# Reshaping a minibinder for a DUF4398 protein

The starting design is an 83-residue, four-helix minibinder that lays its third and fourth helices along a helical stretch of its target, a DUF4398 domain-containing protein from Methylicorpusculum.

Target: MLIRRIFRPTLLNRFFLFPVYSLVVSCTGTPPPYEEITRSSYVIEEAQEDGAQIHAPLELRQAHQTLEKAQQALKDERYEEARNLASVAEIEAELAKSKTEAIKNKQAAEDIQESILVLKQESLRYQSIKQ

Starting design: SVEEDFEIALEFFEALGDEEAVRLLKRLYEVLKELSKRSGRVAEADRRIFEQLAKLAENAVENGTEEELGRMMRELIREALNA

Structure prediction before any mutation:
Amino acid sequence: MLIRRIFRPTLLNRFFLFPVYSLVVSCTGTPPPYEEITRSSYVIEEAQEDGAQIHAPLELRQAHQTLEKAQQALKDERYEEARNLASVAEIEAELAKSKTEAIKNKQAAEDIQESILVLKQESLRYQSIKQ
Amino acid sequence: SVEEDFEIALEFFEALGDEEAVRLLKRLYEVLKELSKRSGRVAEADRRIFEQLAKLAENAVENGTEEELGRMMRELIREALNA
């Protein structure tokens, strides 16, 4: 007669085996966002070279101001905030660049269309002379 | 110059592989060159059309929008030939 003490099944629930290890590998120190700030600065420079100070001055100014805030947050070691601000600055610079591109392309197309009207006028004038 | 601007637009369409645009561009260049001999207004229109086509080609390469702008440019060339 074996009174086997039924050892508690040590069925460890999944709770303590895996979630704890996930937390340990979490990186709590976000790296300084040097790449994000550099990329946003580069996009701002591209927008300026494309003529955004003429065609998209508001969007360009907003991108500059947001980048300055990102750089200040970086100096203050507020890296998550600096990263978010750098991402916003990049988006604002892309908007400035996109608006500049659209305006320049629209102006070129309008000039071609105006010249086509001249061609149509000369064609009609020539036909009326020949008749 | 119209010849320099034509060459810029031509290289653009050749690199894009848009053979219809190449054909239309070449025809436009030759037609406008002939018509420009008879009208100063046509000569000025010719100059402006090719100047702006070259600018659009350069903008497309700079901004990575070659397919979109190439289609727009081809339609403008076709419209000019129909004038």

Binder leucines, alanines and other nonpolar residues cover a strip including target Ala108, Ile112, Ile116 and Leu119. Alongside, binder Arg41 and Arg48 form salt bridges with target Glu122 and Asp111. Below, residues are the binder's unless marked as the target's.

All structures and outcomes here are computer predictions, untested by experiment.

## What follows from serine 36, arginine 41 and glutamine 52 to glutamate, plus asparagine 59 to tyrosine?

The modelled interaction gets much weaker, and the start remains the running best. No reliable pose emerges. Arg41 paired with target Glu122 and Gln52 touched target Asp111, so glutamates here plausibly bring repulsion.

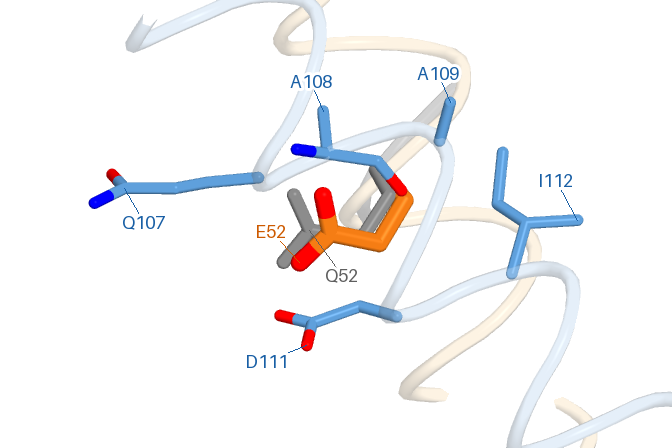
Glutamine 52 to glutamate, overlaid on the earlier pose near target Asp111 and Ile112 (old side chain gray, new orange, target blue). In every panel, a dashed line is a polar contact in that particular model; the text follows the consensus of the predictions, so the two can differ.

## What about alanine 9 to valine and alanine 83 to serine?

Binding is more likely, by the model, and this becomes the running best. Val9 makes no lasting target contact, while Ser83 touches target Leu119 and Lys120 just as alanine did. The contacts leave the gain unexplained.

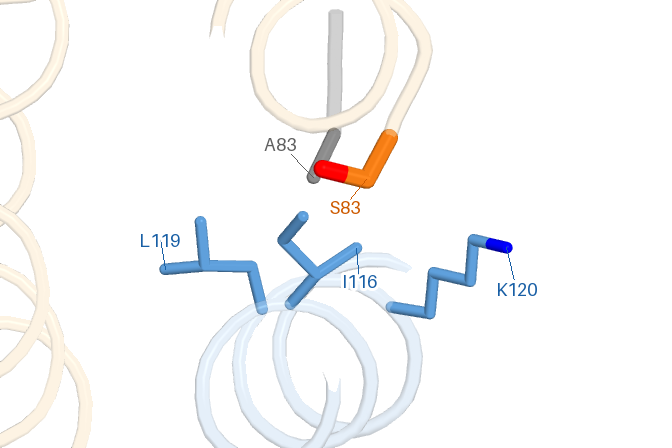
Alanine 83 to serine, beside target Leu119 and Lys120.

## How do serine 39 to glycine, valine 42 to leucine, leucine 53 to valine and leucine 56 to isoleucine fare?

Predicted binding weakens sharply, and the replacements are dropped. The binder's placement becomes uncertain. Glycine removes the hydroxyl of a serine that hydrogen-bonded to target Glu122, and the shorter Val53 may cover target Ile112 less well.

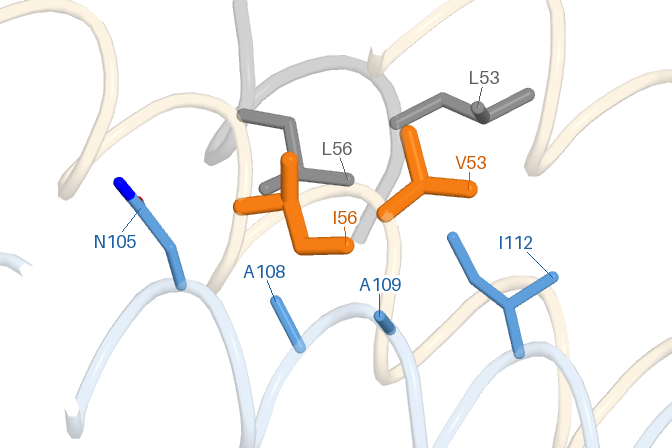
Leucine 56 to isoleucine and leucine 53 to valine, overlaid on the earlier pose near target Ala108 and Ile112.

## What comes of leucine 35 to arginine, leucine 56 to isoleucine, asparagine 59 to arginine and serine 83 to alanine?

The modelled interaction gets stronger, so all four carry forward. Arg35 reaches target Leu119, and Arg59 keeps the hydrogen bond to target Asn105 while its longer chain rests against target Lys104. The backbone of Ala83 hydrogen-bonds to target Ser123. Ile56 keeps target Ala108 but loses Asn105. Other contacts shift too, and no single replacement can claim the credit.

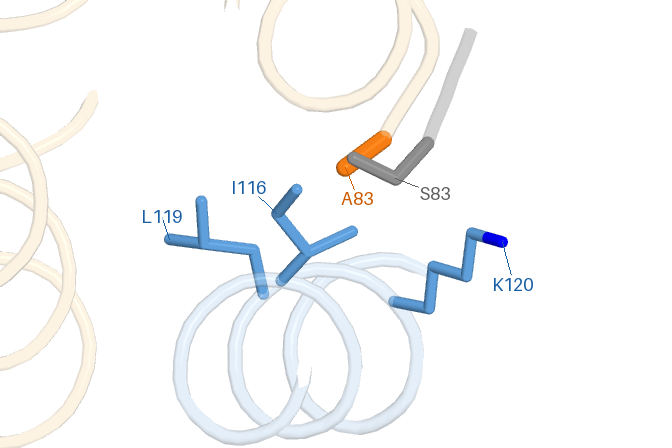
Serine 83 to alanine, beside target Leu119 and Lys120.

## What happens with arginine 35 to glutamine, valine 42 to alanine, glutamate 79 to arginine and alanine 83 to glutamate?

By the model, this variant is far less likely to bind, and the running best stands. The pose changes, with Arg79 pairing with target Glu92. Positions 35, 42 and 83 all leave target Leu119, suggesting that this patch helps seat the binder.

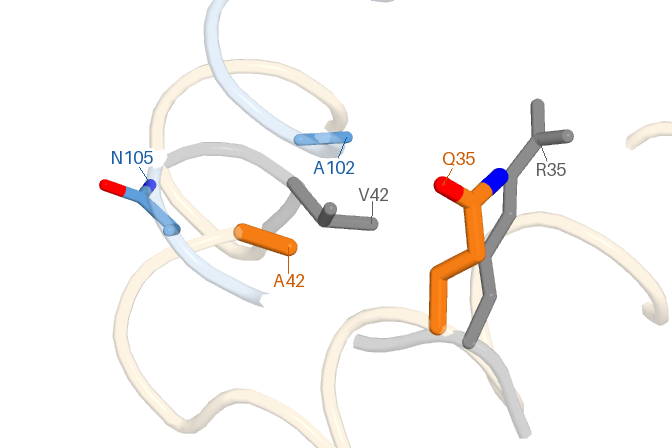
Valine 42 to alanine and arginine 35 to glutamine near target Ala102 and Asn105, with the old binder overlaid on the new pose.

## What do valine 42 and leucine 53 to phenylalanine do?

They greatly weaken the modelled interaction and are discarded. Phe53 still meets target Ile112, but position 42 loses target Leu119 and Glu122, and neighbouring Arg41 loses its salt bridge. The ring at 42 may be too bulky.

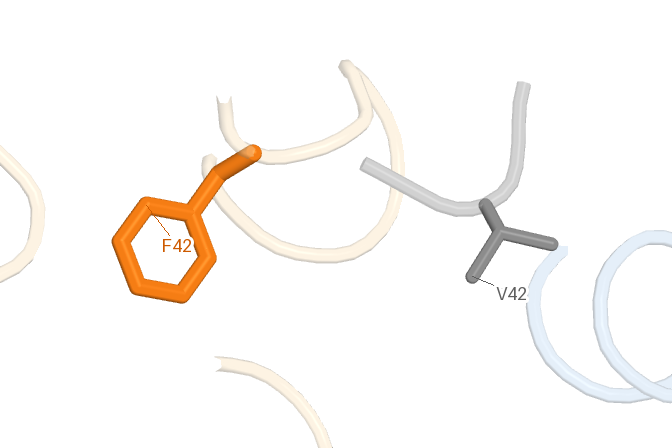
Valine 42 to phenylalanine, with the old binder overlaid on the new pose.

## How about arginine 35 to valine, arginine 38 to phenylalanine, aspartate 46 to methionine and arginine 59 to asparagine?

Binding becomes much less likely, by the model, so none is kept. Positions 35 and 46 lose target Leu119, 38 loses target Tyr126, and 59 loses target Lys104. Greasier side chains do not guarantee better packing.

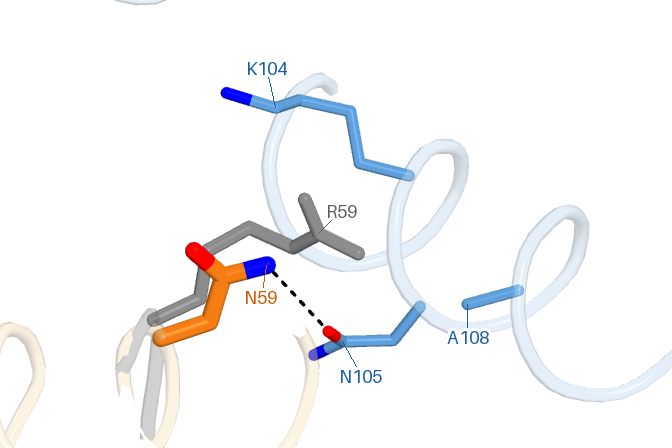
Arginine 59 to asparagine, beside target Lys104 and Asn105.

## Where do isoleucine 49 to tryptophan and alanine 80 to serine lead?

They lead to a far weaker modelled interaction and are set aside. No dependable pose is found. Ile49 sat against target Ile112 and Ser115, where tryptophan may not fit, while serine would bring a polar group beside target Ile116.

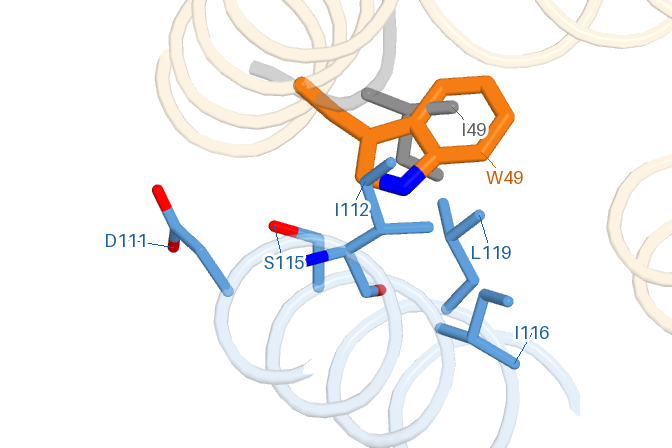
Isoleucine 49 to tryptophan, overlaid on the earlier pose near target Ile112 and Ser115.

## What about isoleucine 49 to alanine, asparagine 63 to tyrosine, methionine 72 to alanine and glutamate 79 to phenylalanine?

Predicted binding falls steeply, leaving the running best unchanged. The model cannot settle on a pose. Ala49 probably leaves a gap over target Ile112, and Tyr63 may disrupt the hydrogen bond to target Glu101, though the trial isolates neither.

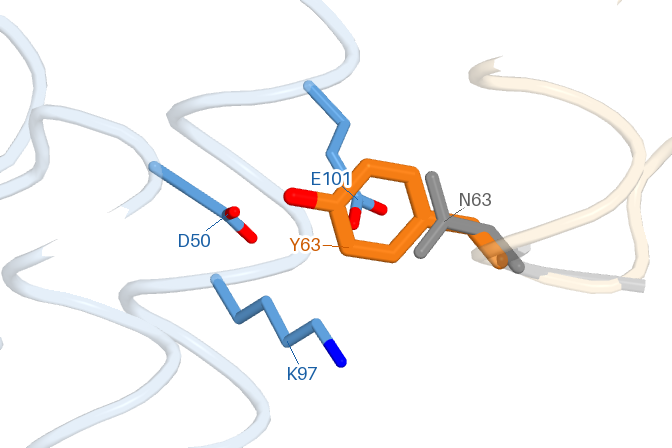
Asparagine 63 to tyrosine, overlaid on the earlier pose near target Lys97 and Glu101.

## How do alanine 45 to leucine and isoleucine 49 to methionine fare?

The modelled interaction gets weaker, and both are dropped. Leu45 touches the same target residues as alanine, while Met49 keeps target Ile112 but loses Ser115. Asp46 and Ala83 slip off target Leu119, perhaps because the added bulk nudges the helices apart.

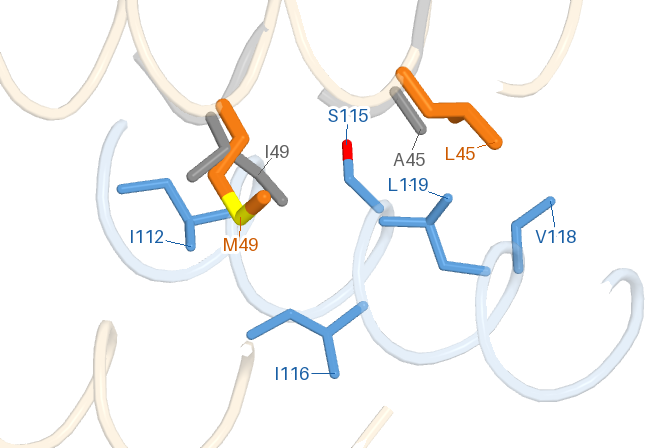
Alanine 45 to leucine and isoleucine 49 to methionine, beside target Ile112, Ser115 and Leu119.

## What follows from alanine 15 to glutamate, leucine 16 to serine, arginine 35 to glutamate and glutamate 79 to leucine?

This variant is less likely to bind, by the model, and is not kept. Position 35 loses target Leu119, and Leu79 only grazes target Ile116. Positions 15 and 16 lie off the interface, so any effect there is probably indirect.

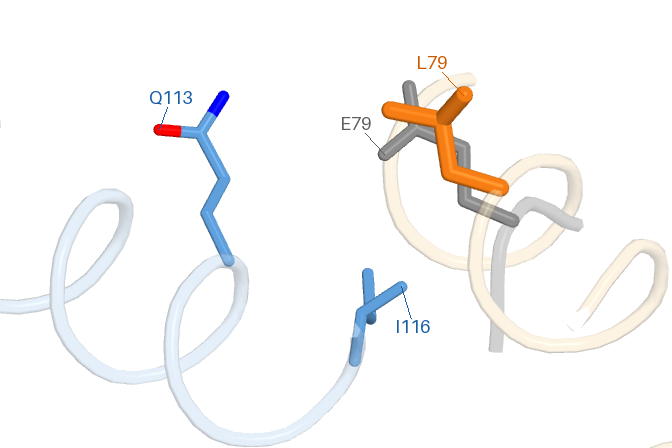
Glutamate 79 to leucine, beside target Gln113 and Ile116.

## What happens with arginine 35 to tyrosine, asparagine 63 to lysine, leucine 69 to valine and glutamate 79 to asparagine?

The modelled interaction weakens greatly, so the running best holds. Without a trustworthy pose, reasons are tentative: Lys63 may not reproduce asparagine's hydrogen bond to target Glu101, and Val69 may fall short of target Asn105.

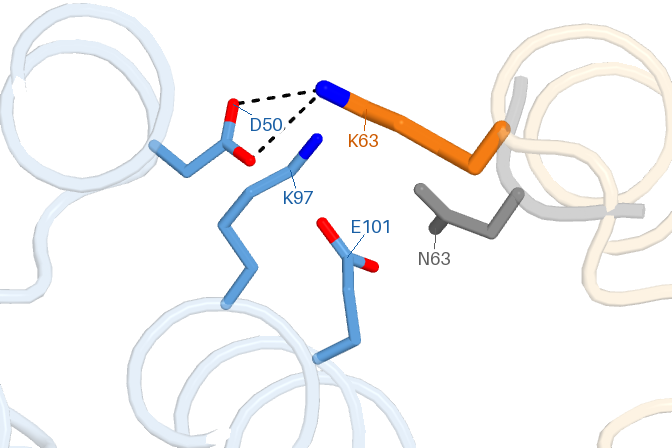
Asparagine 63 to lysine, near target Asp50, Lys97 and Glu101.

## How about arginine 35 to tyrosine, arginine 41 to proline, arginine 59 to lysine and glutamate 79 to arginine?

The model finds binding far less likely, and all four are discarded. The pose is unresolved. Proline cannot supply Arg41's salt bridge to target Glu122 and can distort a helix, making it a reasonable suspect.

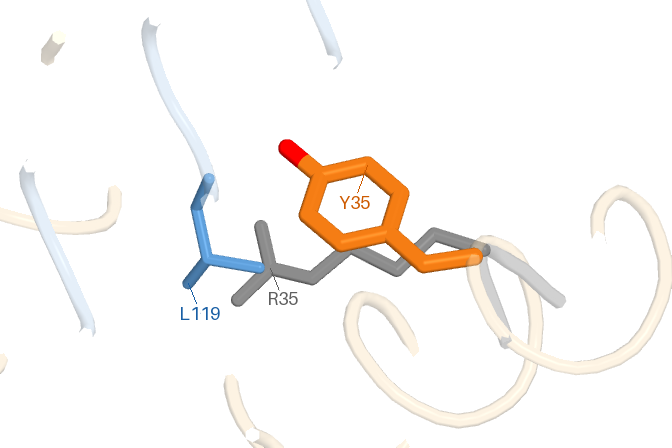
Arginine 35 to tyrosine, overlaid on the earlier pose near target Leu119.

## What comes of glutamate 14 to lysine, aspartate 46 and glutamate 62 to tyrosine, and leucine 69 to tryptophan?

The modelled interaction strengthens, giving a new running best. Where leucine touched only target Asn105, Trp69 also covers target Glu101 and Ala102 and hydrogen-bonds to that glutamate. A broad ring with a hydrogen-bond donor plausibly suits this partly polar surface. Tyr62 hydrogen-bonds to target Asp50, which glutamate would tend to repel. Tyr46 stays on target Leu119 as Arg35 and Val42 leave it, and Lys14 sits outside the interface. Their separate contributions are unknown.

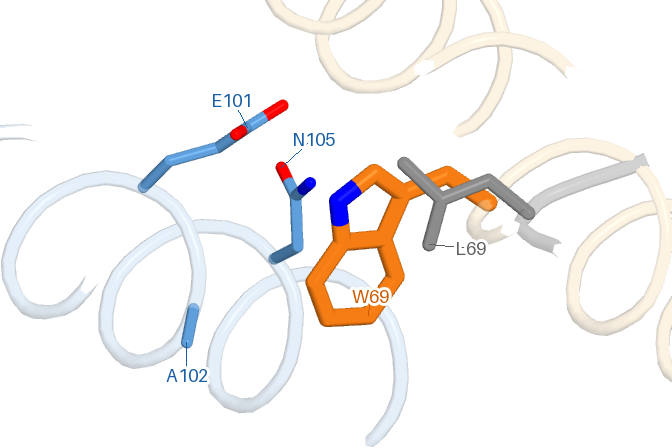
Leucine 69 to tryptophan, beside target Glu101, Ala102 and Asn105.

## What do alanine 45 and tyrosine 46 to phenylalanine, glutamine 52 to methionine and arginine 59 to threonine do?

Predicted binding becomes much weaker, and none carries forward. No convincing pose remains. Phe45 may crowd target Val118 and Leu119, where alanine fitted, and Thr59 is probably too short to match arginine's contacts with target Lys104 and Asn105.

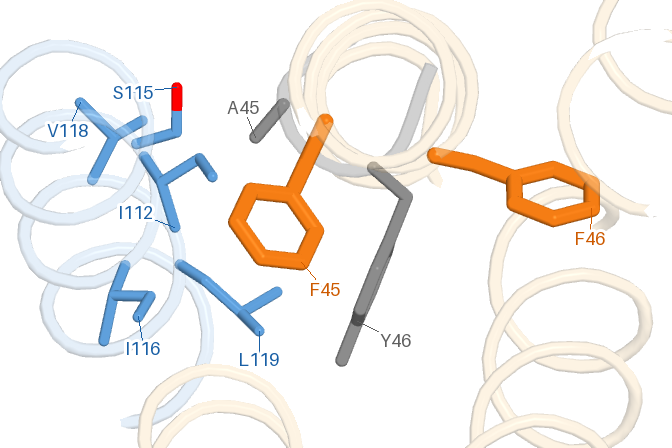
Alanine 45 and tyrosine 46 to phenylalanine, near target Val118 and Leu119.

## Where do arginine 35 to glutamate, arginine 48 to alanine, tyrosine 62 to lysine and alanine 83 to methionine lead?

The modelled interaction is about unchanged, so the running best stays. Ala48 gives up the salt bridge to target Asp111, while Lys62 forms one with target Asp50. Met83 keeps target Leu119 but loses the backbone bond to target Ser123. Gains and losses may cancel.

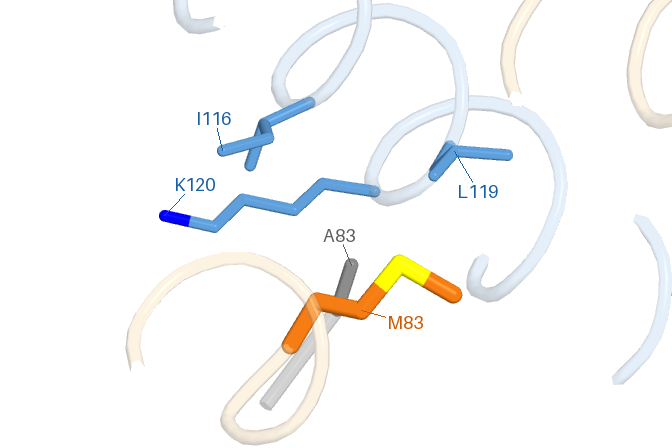
Alanine 83 to methionine, beside target Leu119 and Lys120.

## The final design

The overall best comes from the trial that introduced Trp69 and is far more likely to bind than the start, by the model. It carries Val9, Lys14, Arg35, Tyr46, Ile56, Arg59, Tyr62 and Trp69.

Final design: SVEEDFEIVLEFFKALGDEEAVRLLKRLYEVLKERSKRSGRVAEAYRRIFEQLAKIAERAVYNGTEEEWGRMMRELIREALNA

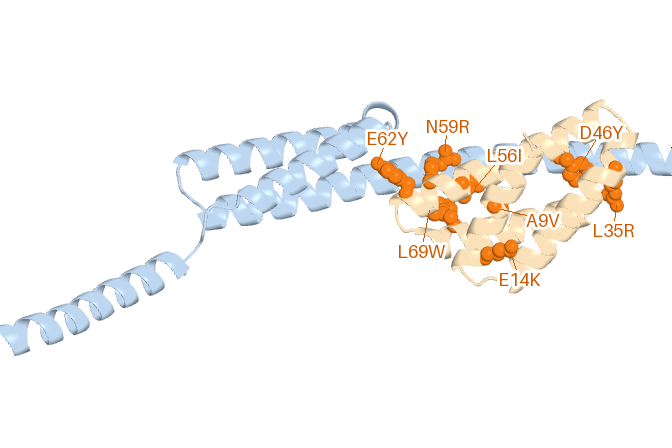
The final complex, with the target pale blue, the binder pale orange and side chains that differ from the start as orange spheres.

## What this target wants

The predictions favor a snug nonpolar centre: Ile49, Leu53, Ile56 and Leu76 over target Ala108, Ala109 and Ile112, with small Ala45 and Ala80 against target Ile116, Val118 and Leu119.

Around it, they favor positive charges or hydrogen-bond donors: Arg41 for target Glu122, Tyr62 or perhaps lysine for target Asp50, Trp69 for target Glu101, and the long Arg59 for target Asn105.

They disfavor bulk at 42 and 45, departures from isoleucine at 49, and glutamates facing the target's acidic residues. Because every trial combined replacements, these preferences are inferences rather than isolated effects.